Engineer: An arginine in a target loop, flanked by proline and aspartate, meets both helices of this 77-residue minibinder. The target is small ribosomal subunit protein bS16 from Rickettsia felis.

The target sequence is MAVKIRLARGGAKKRPFYRVVVANATAPRDGDFLEKVGTYNPMLASDNSERVVLKKDRIEYWLGTGAKPTERVAKFIEQAGVTLPEKVKKEMEVKAKNRKVRPSKKEAKEA

The starting binder is HHHEERLKIIKEILELIDDIKDDLLDIMDYNKDLIDYYEEQGGEAYEEYERASRRFNIADEAYMKAEKLFNAVAKLQ

This is the structural model for those sequences.
């Protein structure tokens, strides 16, 4: 049974707020989880230190057991200074390369 | 054969939904940056501010729909 580190949306309509949770990969996103390991508040400015808050020691534990973060959670983990397993880093690099094949928003704005 | 293929298809759909949700978060982040930028410009950028606000809210609503869809598909397992 695969375990993931993922986001679970809370908050009110138009006021999103996310928990960072460890859960079984197929568990409902609004259902049971194994552990809450952080929060993400997209309503805060990008330079606000409370926008993403992680329990780094708990995340390191779950990564060591083989838990797999989603791409956005993996980015948060790296930004917090936590080393991702090499397998996860390679998956992120492949996904990033595939996205760069599409035209960027900057290219569309130059018109 | 039937059960194994059905579970594989469901798993692929769940992964696609999660990928869509990550894209929606990127759209939200992009428009949040625009909202903050246009707020600093004051009234001269009101139309740009309102468009970025609307796009942010549309992406958030789509995210909530994607979570509901994920949960519905996950129950088929």
């Amino acid at each position: 049974m695969a375990v993931k580190i993922r986001l679970a949306r809370g908050g009110a309509k138009k006021r999103p707020f996310y928990r960072v949770v460890v859960a079984n990969a197929t568990a409902p996103r609004d259902g049971d989880f194994l552990e809450k390991v952080g929060t993400y508040n997209p309503m805060l400015a990008s330079d606000n230190s409370e926008r993403v808050v992680l329990k780094k020691d708990r995340i390191e534990y779950w990564l060591g057991t083989g838990a797999k973060p989603t791409e956005r959670v993996a980015k948060f983990i790296e930004q917090a200074g936590v080393t991702l397993p090499e397998k996860v880093k390679k998956e992120m690099e492949v996904k990033a390369k595939n996205r760069k094949v599409r035209p960027s928003k900057k290219e569309a704005k130059e018109a | 054969h039937h059960h194994e293929e059905r579970l594989k298809i469901i798993k692929e759909i769940l992964e696609l939904i999660d990928d869509i949700k990550d894209d929606l978060l990127d759209i939200m982040d992009y428009n949040k940056d625009l909202i903050d930028y246009y707020e600093e410009q004051g009234g001269e950028a009101y139309e740009e501010y309102e468009r970025a606000s609307r796009r942010f809210n549309i992406a958030d609503e789509a995210y909530m729909k994607a979570e509901k869809l994920f949960n519905a598909v996950a129950k088929l397992q």

Analyst: Every structure and binding outcome here comes from computation, with nothing measured.

Engineer: The first step is D22W/D26S/K32V/L34E. Binder Asp22 and Asp26 meet target Arg72, Lys32 rests on target Met43, and Leu34 grazes target Lys109. Does this do anything to binding at all?

Analyst: Yes, it is predicted to weaken it greatly, with no reliable pose. Losing Asp26's salt bridge may contribute, but no swap is isolated.

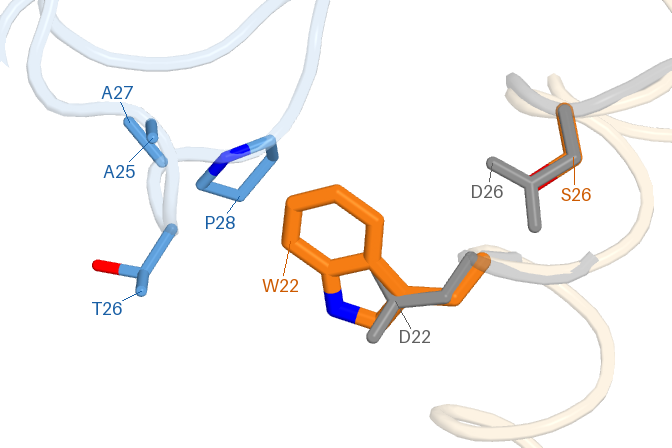
D22W/D26S near target Ala25 to Pro28, with the old binder overlaid on the new pose, old side chains gray, new ones orange and target residues blue. In every panel, a dashed line is a polar contact in that particular model; the discussion ignores those that don't recur across predictions.

Engineer: In D18E/Y49W/F70W/A74R, binder Asp18 and Phe70 start against target Arg29, Ala74 brushes target Thr26, and Tyr49 has no steady partner. Could this weaken the interaction?

Analyst: Yes, predicted binding falls sharply, and the binder's placement becomes uncertain. Tryptophan might crowd the Arg29 loop, though no contacts confirm that.

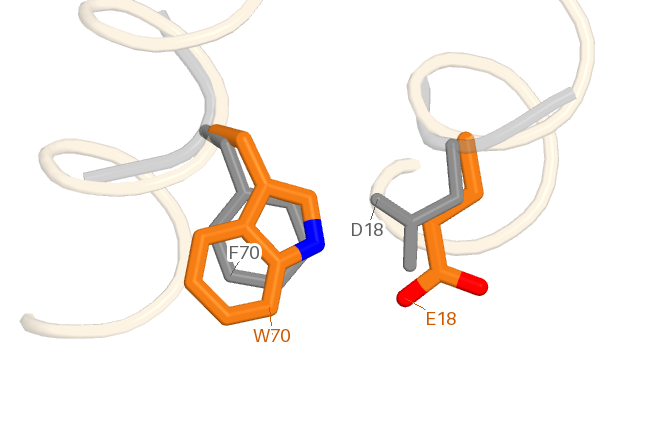
F70W/D18E, with the old binder overlaid on the new pose.

Engineer: Binder Leu25 nestles against target Leu7, Tyr18 and Arg72, Met64 against target Arg9, and Asn71 against the Arg29 loop. Does L25K/M64L/N71D impair binding?

Analyst: Yes, modelled binding is badly impaired, without a trustworthy pose. Putting a charge in Leu25's largely nonpolar niche is a plausible cause.

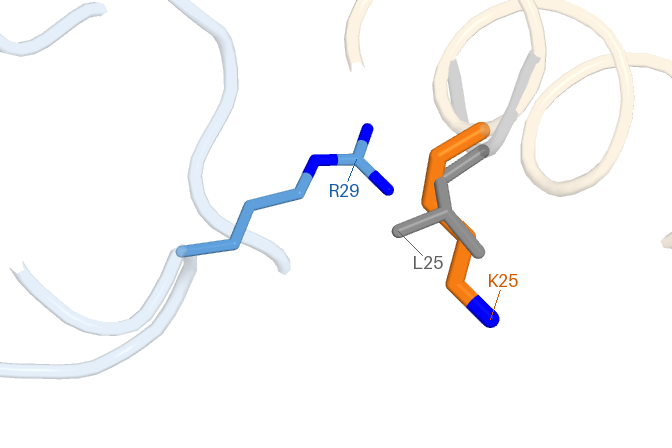
L25K and target Arg29, with the old binder overlaid on the new pose.

Engineer: Binder Asp19 pairs with target Lys95, Lys21 and Asp22 face like charges on target Arg29 and Glu71, and Asp33 skims target Ser46. Is D19W/K21E/D22W/D33S worse than the incumbent, still the starting design?

Analyst: No, they're predicted to be comparable, so the incumbent stays. Both tryptophans touch target Arg99, Glu21 pairs with Arg29, and Ser33 hydrogen-bonds to target Lys105. Losing the bridge from binder Asp26 to target Arg72 may offset those gains.

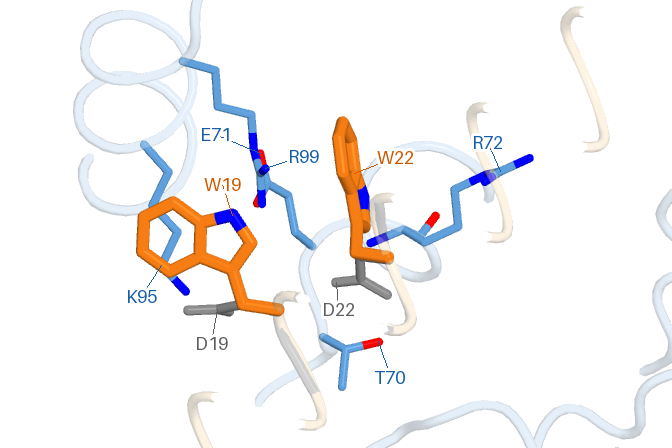
D22W/D19W beside target Glu71, Arg72, Lys95 and Arg99.

Engineer: Binder Asn71 touches target Pro28 and hydrogen-bonds to target Asp30 and the Arg29 backbone. Could N71D alone cost some grip?

Analyst: No, the predicted grip tightens greatly, making this the incumbent. Asp71 keeps the backbone bond and adds a salt bridge to Arg29, which probably outweighs repulsion from Asp30.

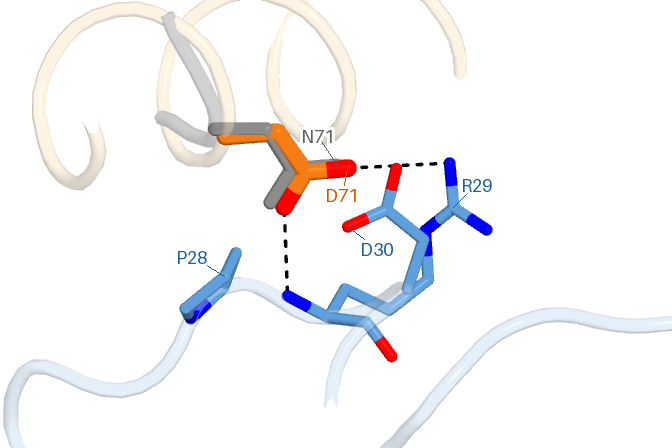
N71D beside target Pro28, Arg29 and Asp30.

Engineer: Binder Asp29 hydrogen-bonds to target Tyr40 and pairs with target Arg51 and Arg72. How does D29I alter the interaction?

Analyst: It leaves the computed strength about the same and isn't kept. Ile29 lies against Tyr40 and Arg72, so packing may compensate for the lost polar bonds.

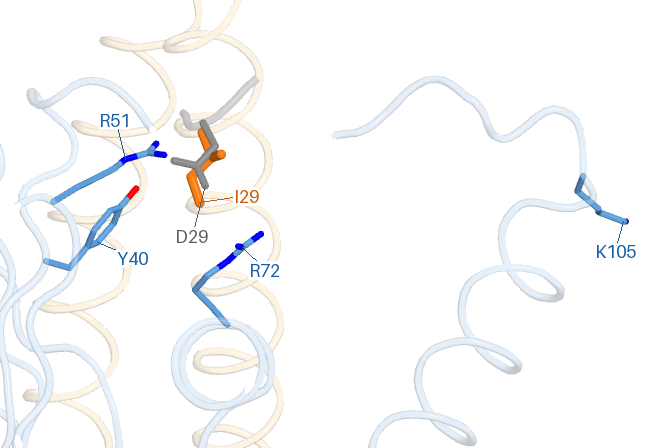
D29I among target Tyr40, Arg51 and Arg72.

Engineer: Take D29Y/M64D/E67H/D71W. Binder Asp29 has those same partners, Met64 touches target Arg9, and Glu67 and Asp71 pair with target Arg29. Does this affect binding at all?

Analyst: Yes, predicted binding is far weaker, and no dependable pose emerges. Stripping acids from around Arg29 could be responsible, as could the added bulk.

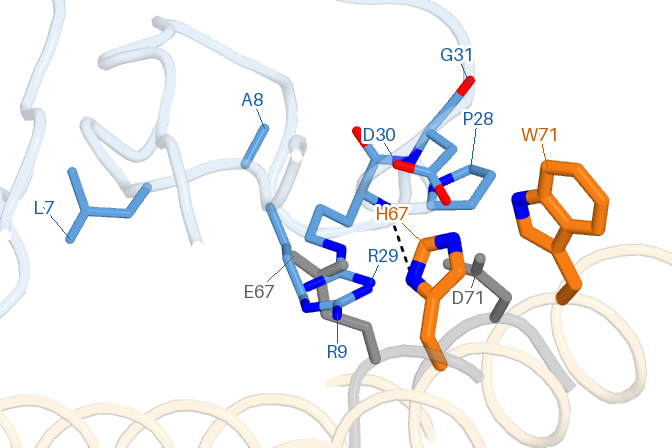
E67H/D71W near target Arg9, Pro28, Arg29 and Asp30.

Engineer: Binder Asn57 touches target Lys14, Asp71 bridges to target Arg29, and Ala74 sits on target Pro28. Could N57F/D71N/A74R weaken the interaction?

Analyst: Yes, it is expected to. Phe57 adds target Met43 and Arg74 bonds to the target's Thr26 backbone, but position 71 loses its salt bridge. Undoing that earlier gain probably contributes.

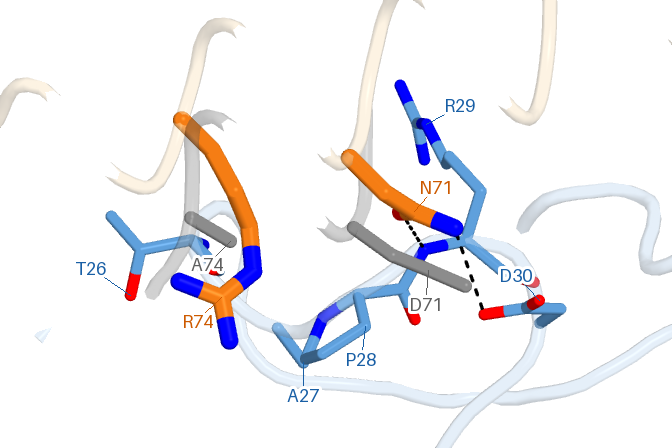
D71N/A74R along target Thr26 to Asp30.

Engineer: D18E/N57F/Y63A/D71N repeats the swaps at 57 and 71. In the incumbent, Asp18 pairs with target Lys4, and Tyr63 leans on target Arg9 and Tyr18. Does this impair binding?

Analyst: No, predicted binding improves, and all four swaps carry forward. Glu18 pairs with target Arg29 and touches Thr70, Phe57 again reaches target Met43, and Ala63 hardly meets Tyr18. The longer acid may replace the bridge Asp71 supplied, but its effect can't be separated from trimming Tyr63.

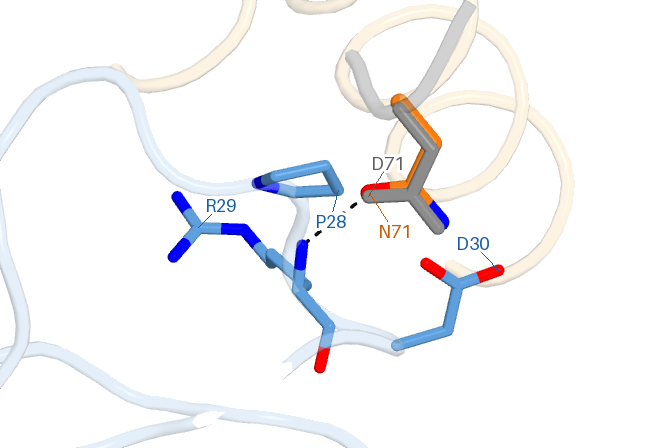
D71N beside target Pro28, Arg29 and Asp30.

Engineer: Binder Asp26 and Asp29 both pair with target Arg72, Asp36 grazes target Ala45, and Arg55 has no lasting contact. Is D26Q/D29L/D36I/R55V worse than the incumbent?

Analyst: Yes, far worse in the prediction. Gln26 and Leu29 still meet Arg72 and Ile36 touches Ala45, but the pose shifts and binder Glu18 loses its salt bridge. Neutralizing both acids together may be too much for this basic patch.

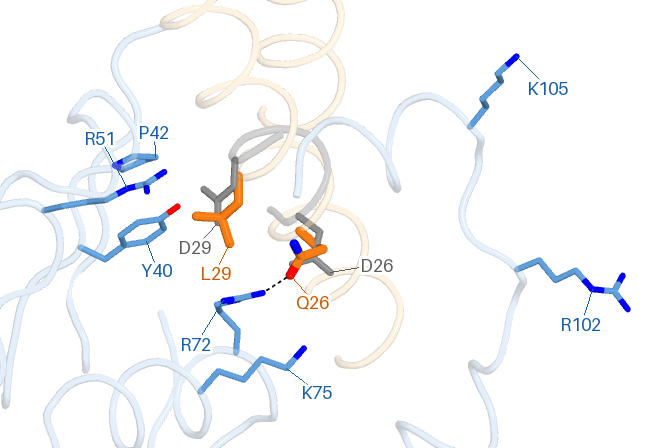
D29L/D26Q near target Tyr40, Arg51, Arg72 and Arg102.

Engineer: Binder Ser53 lacks a steady partner, Phe57 covers target Lys14 and Met43, and Ala74 meets target Pro28. Could S53V/F57N/A74R cost some grip?

Analyst: Yes, the modelled grip loosens. Val53 finds no partner, Asn57 gives up Met43, and Arg74 bonds to target backbone near the like-charged Arg6. The binder shifts, and its Glu18 and Phe70 lose their contacts with target Arg29. Either the shift or the missing ring could matter.

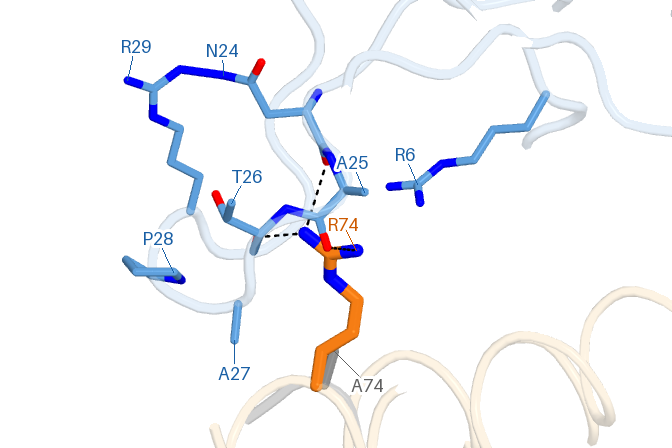
A74R near target Arg6 and Asn24 to Arg29.

Engineer: Binder Asp26 bridges to target Arg72 and Arg102. How does D26N alter the interaction?

Analyst: Predicted binding is essentially unaltered, and the incumbent stays. Asn26 hydrogen-bonds to Arg72, which may suffice while binder Asp29 remains charged.

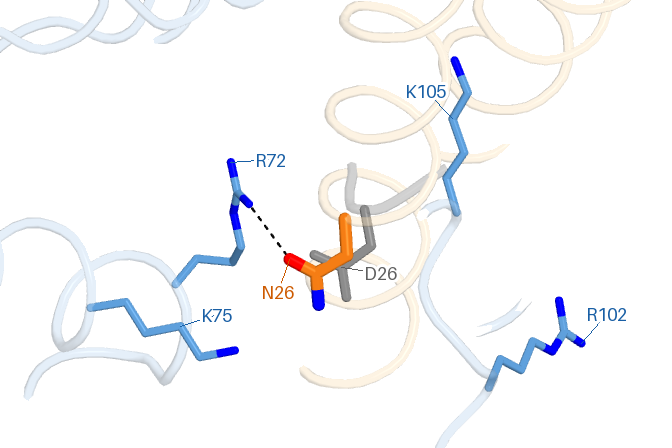
D26N near target Arg72 and Arg102.

Engineer: With binder Ala74 resting on target Pro28, does A74R alone do anything to binding?

Analyst: Not really, it's computed to be neutral and isn't adopted. Arg74 bonds to the target's Ala27 backbone, perhaps balancing repulsion from target Arg6 and the loss of binder Glu18's bridge. That suggests the earlier setbacks containing A74R depend on its companions.

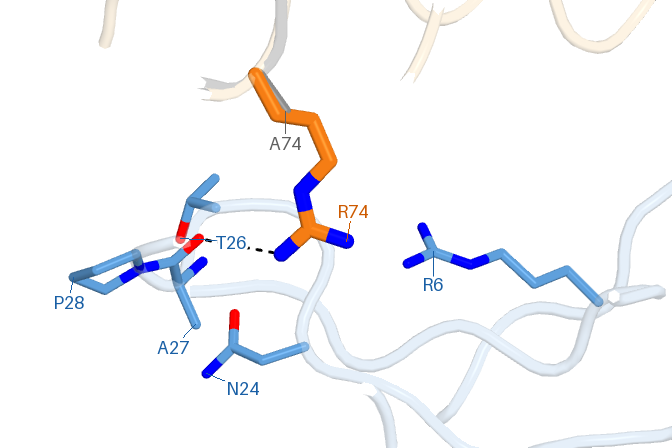
A74R near target Arg6, Ala27 and Pro28.

Engineer: Binder Lys21 bonds to the target's Leu7 backbone but lies near the positive Arg29. Met64 touches target Arg9, and Asn71 holds the Arg29 backbone. Could K21L/M64L/N71D weaken the interaction?

Analyst: Unlikely; it is predicted to strengthen it slightly, and becomes the incumbent. Leu21 only brushes Arg29, Leu64 adds target Lys13, and Asp71 bonds to the backbone of target Arg29 and Asp30, this time without a salt bridge. Binder Lys75 also pairs with Asp30. Less repulsion at 21 and a closer loop fit may both help.

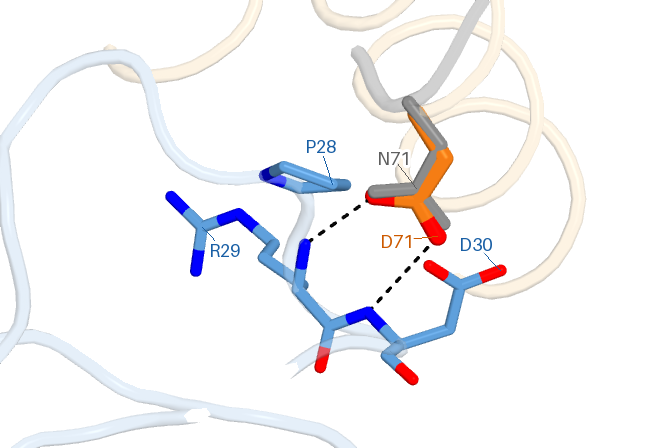
N71D against target Pro28, Arg29 and Asp30.

Engineer: Which design comes out best overall?

Analyst: That one, predicted to bind far better than the start. It carries D18E/K21L/N57F/Y63A/M64L/N71D.

Its sequence is HHHEERLKIIKEILELIEDILDDLLDIMDYNKDLIDYYEEQGGEAYEEYERASRRFFIADEAALKAEKLFDAVAKLQ

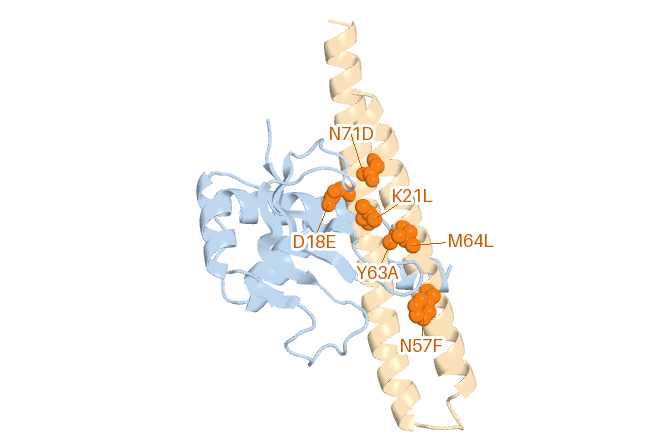
The final complex, with the target pale blue, the binder pale orange and side chains that differ from the start as orange spheres.

Engineer: What does this target want from a binder?

Analyst: The predictions favor acids facing its basic surface. Binder Glu18, Glu67 and Asp71 surround target Arg29, along with Phe70. Asp71 has the only gain shown by a lone swap, though a design with Glu18 does well without it. Binder Asp26 and Asp29 pair with target Arg72, and Asp60, never varied, with target Arg9.

They also favor nonpolar packing between the charges: binder Leu25 on target Tyr18 and Tyr40, Met28 and Phe56 on target Pro16 and Pro42, Phe57 on target Met43, and Leu64 along target Arg9 and Lys13. Alanine suffices at binder positions 63 and 74.

What to avoid is inferred from combined swaps. The predictions argue against a charge at binder position 25, against trading the acids at 67 and 71 for bulky rings, and against neutralizing 26 and 29 together, although each tolerates a neutral replacement alone.